The starting design is a 95-residue minibinder that lays its second and third helices across a mostly helical face of its target, the protein with UniProt accession A7UA95 (possibly one domain of it).

Target sequence: ASLSLLSISDLVPDLQFIFFWMSNAIEILYFIQQKSPAYMQTIELMDDKAGSKESLLSATISANEEAMTILEEVIMYTFQQCVYYITKTLYVVLPGLLDCNPFGTEPSSEQCRRAAGVCVCAVCVMPEAVRRVVSVFQTTSDLLQQYQVHSEIQSQMFAYLFFFTNVSLFNQLIDKGPARGWFQRSRVLQIQASVKILLDWAKGAGHNHLAQKFFAKFCSTVTILASPPQQLSQMSWKALCAEHPSLKPVQLHRILTQYQLMAELGPLPIWQPSSEDEAYIYRTVDLLESFENH

Starting binder: SLRKRAEELIRKAQELLEKVEELIREAEEKGAPEEVEELLKEAEELAQAAKFLARFALIALERGDPELARLLLEAAKILLDLAEELIKEAERLLE

At one end, binder F56, I59 and L68 gather around target W21, and binder R63 forms a salt bridge with target D14. In the middle, binder L53 and L79 meet target I28 and I32. Farther along, binder L82 rests on target T60 and A63, and binder E42 on target Y39. Nothing here is measured: the structures are predicted, and every effect on binding is a judgment drawn from a model's assessment of the interface. Each trial mutates the best design so far, called the incumbent.

Trial 1, F56L/L68F, underperforms the start by a wide margin in silico. Binder F56 had touched target F20, W21 and N24, while binder L68 sat among target W21, V74, Y77 and T78. The mutant cannot be placed reliably, so there are no new contacts to compare. A phenyl ring may be too bulky at position 68, but this pair alone cannot assign the blame. Neither mutation is kept.

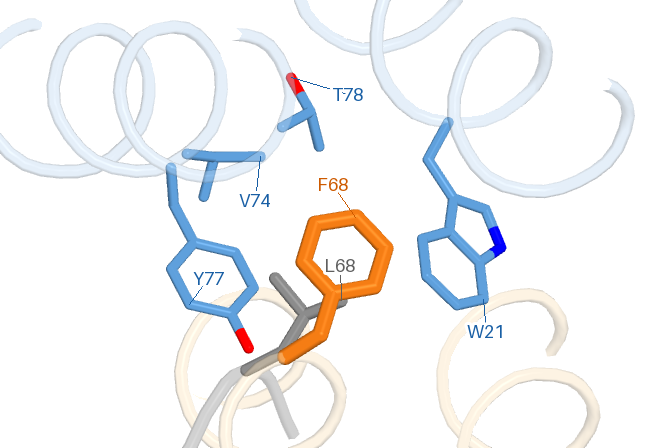
Binder L68F beside target W21, V74, Y77 and T78, with the old side chain gray, the new one orange and target residues blue. Dashes in these pictures mark polar contacts in a single prediction; the description keeps to bonds found in a majority of the models.

Trial 2, F56L/E85R, is a better predicted binder and becomes the incumbent. The smaller leucine leaves target N24 but stays against F20 and W21, with a backbone hydrogen bond to W21. On helix 3, binder E85 had only grazed target L56, whereas the longer arginine hydrogen-bonds to target S55 and lies against A59. Either mutation could supply the gain. Since leucine is tolerated at binder position 56, L68F looks the likelier culprit in trial 1.

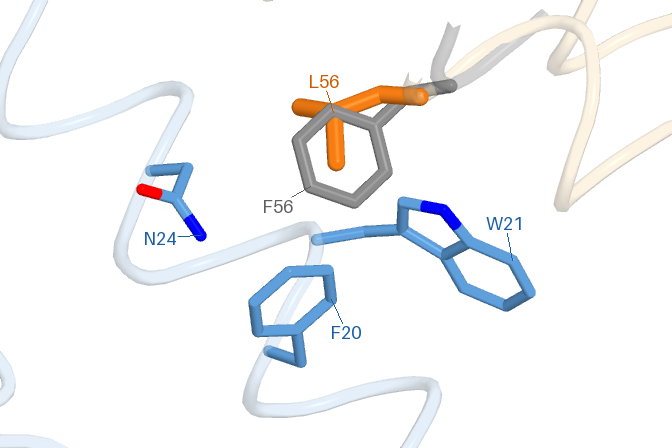
Binder F56L with target F20, W21 and N24.

Trial 3, R85E/E89R, is predicted to weaken binding and is dropped. Binder position 85 trades target S55 and A59 for L56. Arginine at 89 does what glutamate did, touching target M46 and L56 and hydrogen-bonding to S52. Meanwhile, binder E35 loses target L45 and binder L39 loses target T42. Giving up R85 is a plausible cost, although the charge reversal at 89 may contribute.

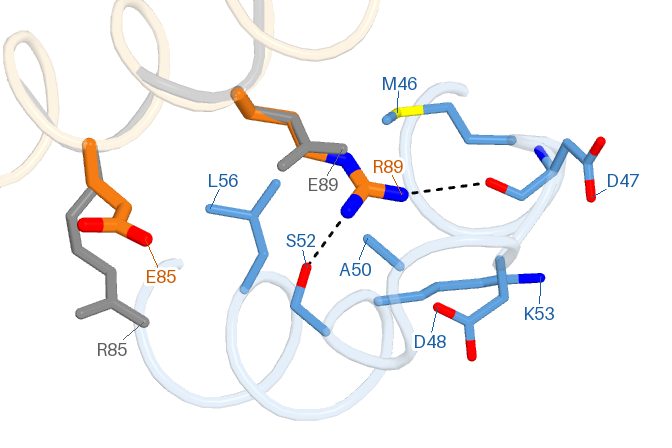
Binder R85E/E89R near target M46, S52 and L56.

Trial 4, L82I/R85E, underperforms in silico, leaving the incumbent in place. The isoleucine keeps target A63 and exchanges T60 for Y39 and N64, while the glutamate only skims target L56. Binder L79 loses target A67, and binder L86 shifts from target L56 to I43. The missing R85 hydrogen bond may again matter, as may isoleucine's branching near the backbone, which suits a helix less well than leucine's shape.

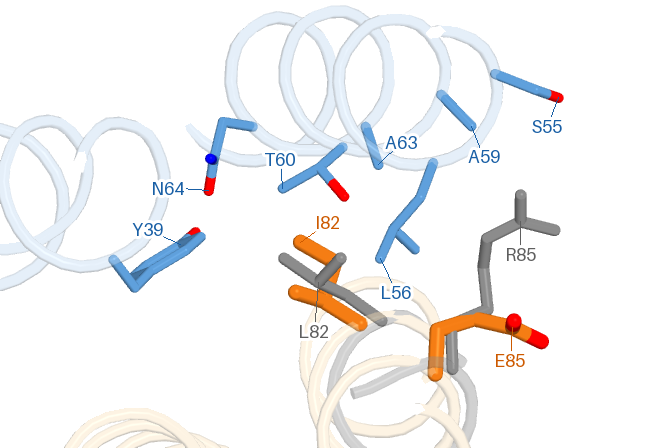
Binder L82I/R85E with target Y39, S55, L56, A59, T60, A63 and N64.

Trial 5, A49L/F52R/R85M, leaves predicted binding about the same and is not carried forward. Binder position 49, previously without a steady partner, reaches target I28 and F31. Binder F52 had leaned on target N24 and I28; arginine keeps I28, hydrogen-bonds to N24 and forms a salt bridge with target E27. Methionine at 85 gives up the bond to target S55 and lies against L56 and A59. Elsewhere, binder I59 slides from target F17 to F20, and binder L86 loses target L56. Gains and losses may simply cancel.

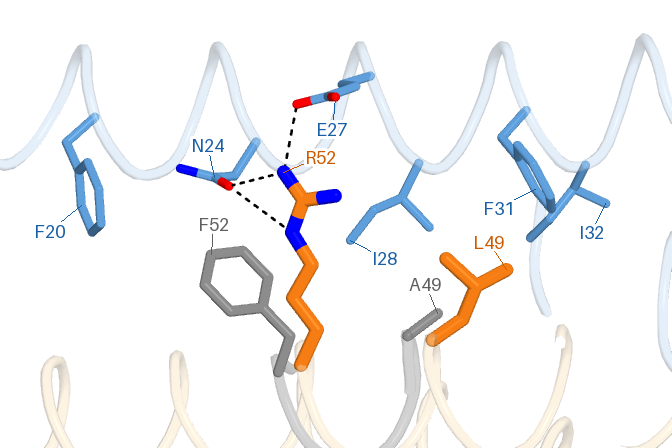
Binder A49L/F52R facing target N24, E27, I28 and F31.

Trial 6, L82W/R85E, slightly outperforms the incumbent in silico and replaces it. Where leucine touched target T60 and A63, tryptophan also reaches I32, Y39 and N64. Position 85 returns to its glancing contact with target L56. This design differs from that of trial 4 only at position 82, so tryptophan is favored over isoleucine, probably because its broad ring spans the space between target helices. The incumbent now carries F56L/L82W.

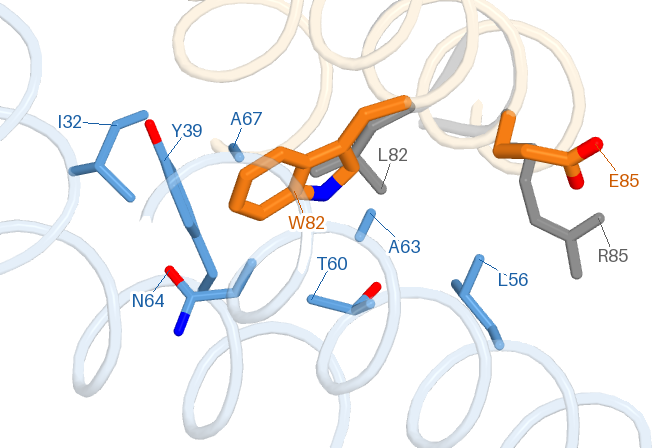
Binder L82W/R85E among target I32, Y39, L56, T60, A63, N64 and A67.

Trial 7, W82L/E85L, comes out level in predicted binding, so the incumbent stays. Binder position 82 retreats to target T60 and A63, while leucine at 85 settles against target L56 and binder L79 regains target A67. Better hydrophobic packing at 85 may make up for the lost ring.

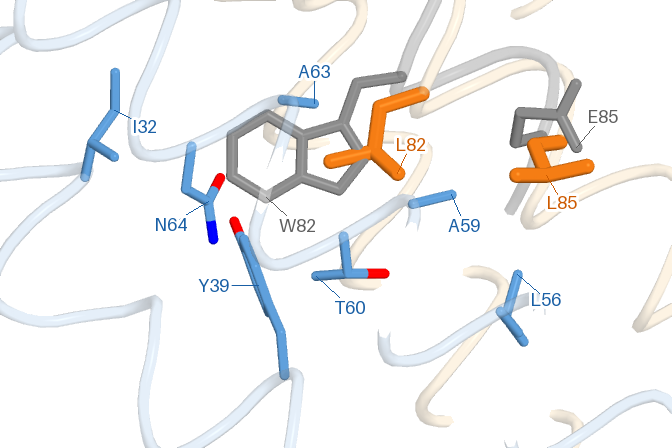
Binder W82L/E85L with target I32, Y39, L56, T60, A63 and N64.

Trial 8, A60W/L71K/L79Y, is a far poorer predicted binder and is discarded. In the incumbent, binder A60 touches target W21, binder L71 touches target E73 and Y77, and binder L79 touches target I32. The model finds no trustworthy arrangement for the mutant. Large rings at 60 and 79 could crowd the interface, and lysine puts a charge in place of a hydrophobic contact, but these effects cannot be separated.

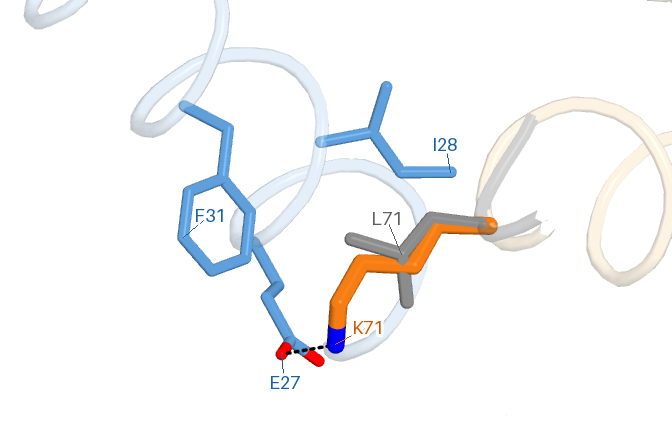
Binder L71K with target E27, I28 and F31, the old binder overlaid on the new pose.

Trial 9, E42Y/I59M, is predicted to strengthen binding slightly, and both mutations join the incumbent. Binder E42 had touched target Y39 and hydrogen-bonded to T42. Tyrosine instead lies against target F31, K35 and Y39, where aromatic rings and the lysine's hydrocarbon stem should suit it, and binder E38 picks up a hydrogen bond to target T42. Flexible methionine at 59 keeps target F17 and W21 and adds F20. Binder L46 and W82 lose target Y39, which may limit the gain. The credit belongs to the pair.

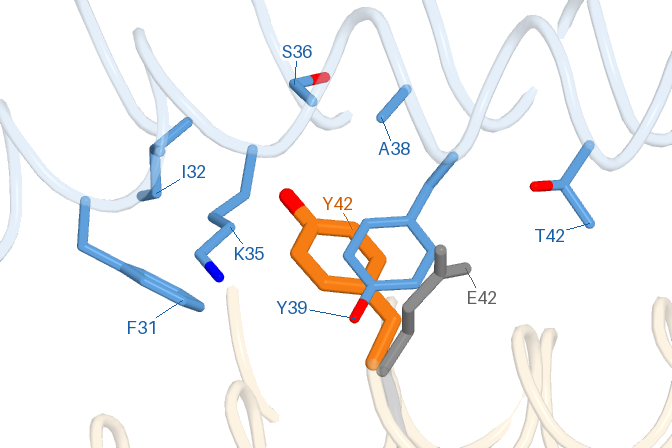
Binder E42Y beside target F31, K35, Y39 and T42.

Trial 10, Y42E/M59W/W82L, gives a poorer predicted binder and is set aside. Glutamate at 42 recovers its bond to target T42 but leaves F31 and K35. Tryptophan at 59 holds target F20 and W21 but loses F17. Leucine at 82 gives up target I32, N64 and A67, which the incumbent's ring reaches. Thinner packing at any of these sites could explain the decline.

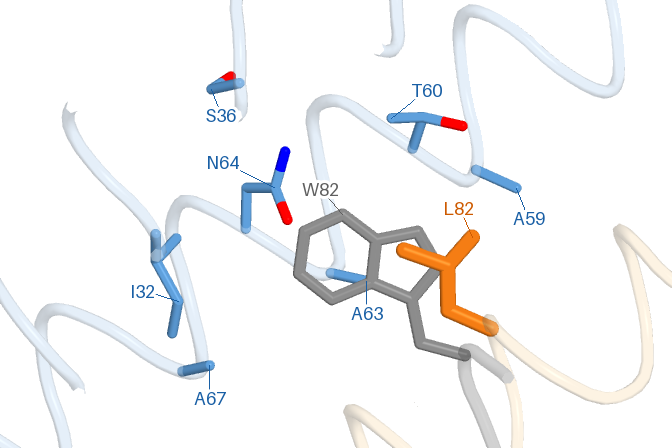
Binder W82L with target I32, T60, A63, N64 and A67.

Trial 11, F52Y, makes no appreciable difference in silico and is not kept. The ring still rests on target N24 and now hydrogen-bonds to it, while binder L53 loses target L71. A hydrogen bond that merely replaces one to water often yields little, which may be the case here.

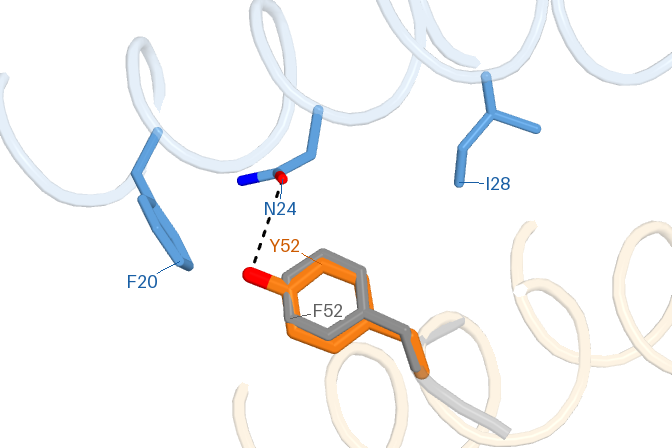
Binder F52Y near target F20, N24 and I28.

Trial 12, R92Y, roughly matches the incumbent in predicted binding and does not displace it. Near the end of helix 3, the arginine's hydrogen bond to target S52 gives way to tyrosine packing against A50 in a target loop. The two interactions seem to be of similar worth, perhaps both small.

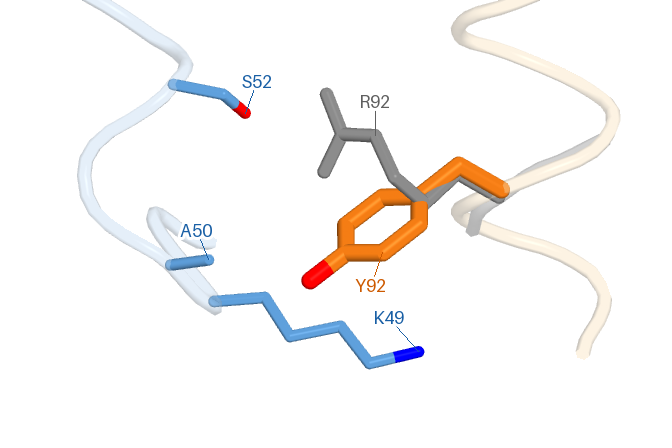
Binder R92Y beside target K49, A50 and S52.

Trial 13, Y42E/M59I/W82M, is predicted to weaken binding greatly and is rejected. Binder position 42 keeps only target Y39, and position 59 loses target F20. Methionine at 82 touches target A63 and N64 but misses I32, T60 and A67, and binder E89 and R92 lose their hydrogen bonds to target S52. This is the trial 6 design with W82M as its only change. Because that design trails the incumbent only slightly, most of the drop points to M82, whose slender chain may fail to seat this end of helix 3.

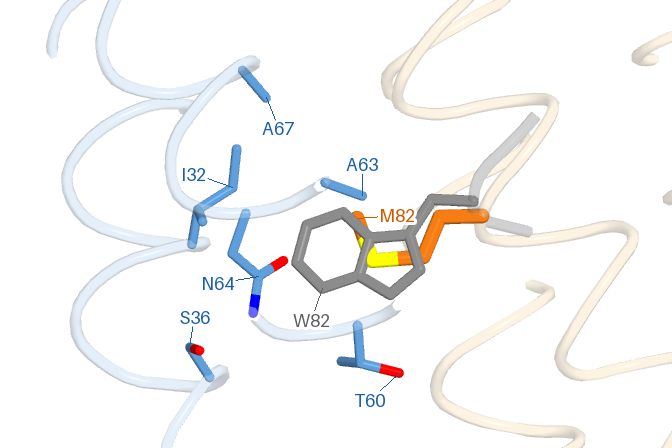
Binder W82M among target I32, T60, A63, N64 and A67.

Trial 14, Y42E/M59L/W82L, underperforms slightly in silico, and the incumbent stands. Binder position 42 falls back to target Y39, and position 82 to target T60 and A63, but leucine at 59 preserves the contacts with target F17, F20 and W21. Only position 59 distinguishes this design from that of trial 10, so the milder loss suggests that leucine fits this aromatic patch better than bulky tryptophan.

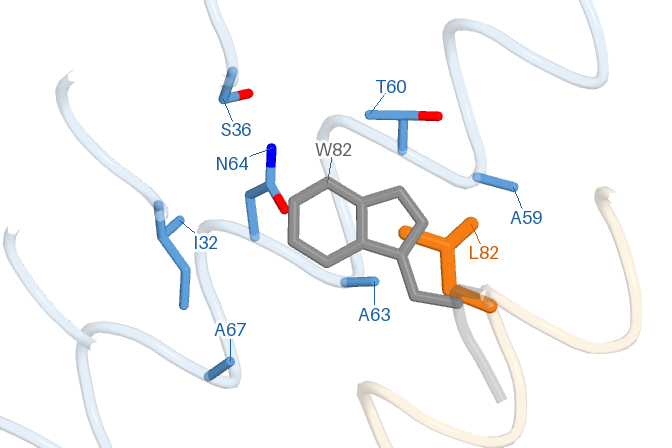
Binder W82L facing target I32, T60, A63, N64 and A67.

The best design overall is that of trial 9, which carries E42Y/F56L/I59M/L82W. It is a far better predicted binder than the start, and its interface is modelled with confidence.

Final binder: SLRKRAEELIRKAQELLEKVEELIREAEEKGAPEEVEELLKYAEELAQAAKFLARLALMALERGDPELARLLLEAAKILLDWAEELIKEAERLLE

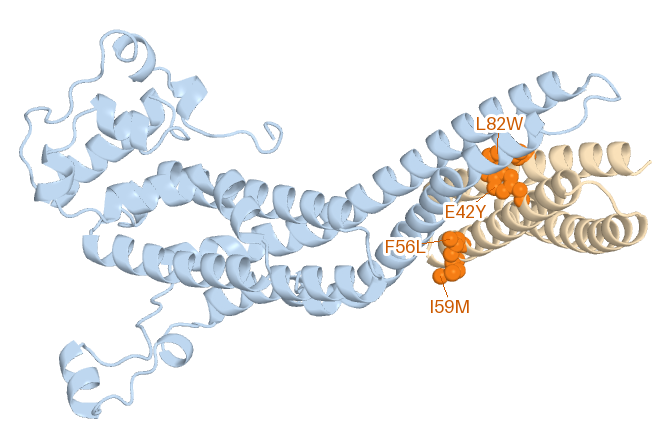
The whole final complex, with the target pale blue, the binder pale orange and side chains that differ from the start as orange spheres.

Against this target, the predictions favor a long hydrophobic face with side chains sized to each site. At binder position 82 they favor tryptophan, reaching from target I32 to T60, A63, N64 and A67. Leucine is workable there, notably alongside leucine or arginine at 85, while isoleucine and methionine fare worse than tryptophan. The target's aromatic patch of F17, F20 and W21 is well served by medium aliphatic side chains, leucine at binder 56 and methionine at 59, and target F31, K35 and Y39 by tyrosine at binder 42, although each of these arrived with another mutation.

Polar links from binder R63, D65, E38 and E89 to target D14, Y77, T42 and S52, respectively, frame this core, but their individual worth is untested. Tyrosine at binder 52 or 92 brings no predicted gain. The predictions argue against tryptophan at binder 59 and, with less certainty about the individual culprits, against phenylalanine at 68 and the combination of large rings at 60 and 79 with lysine at 71.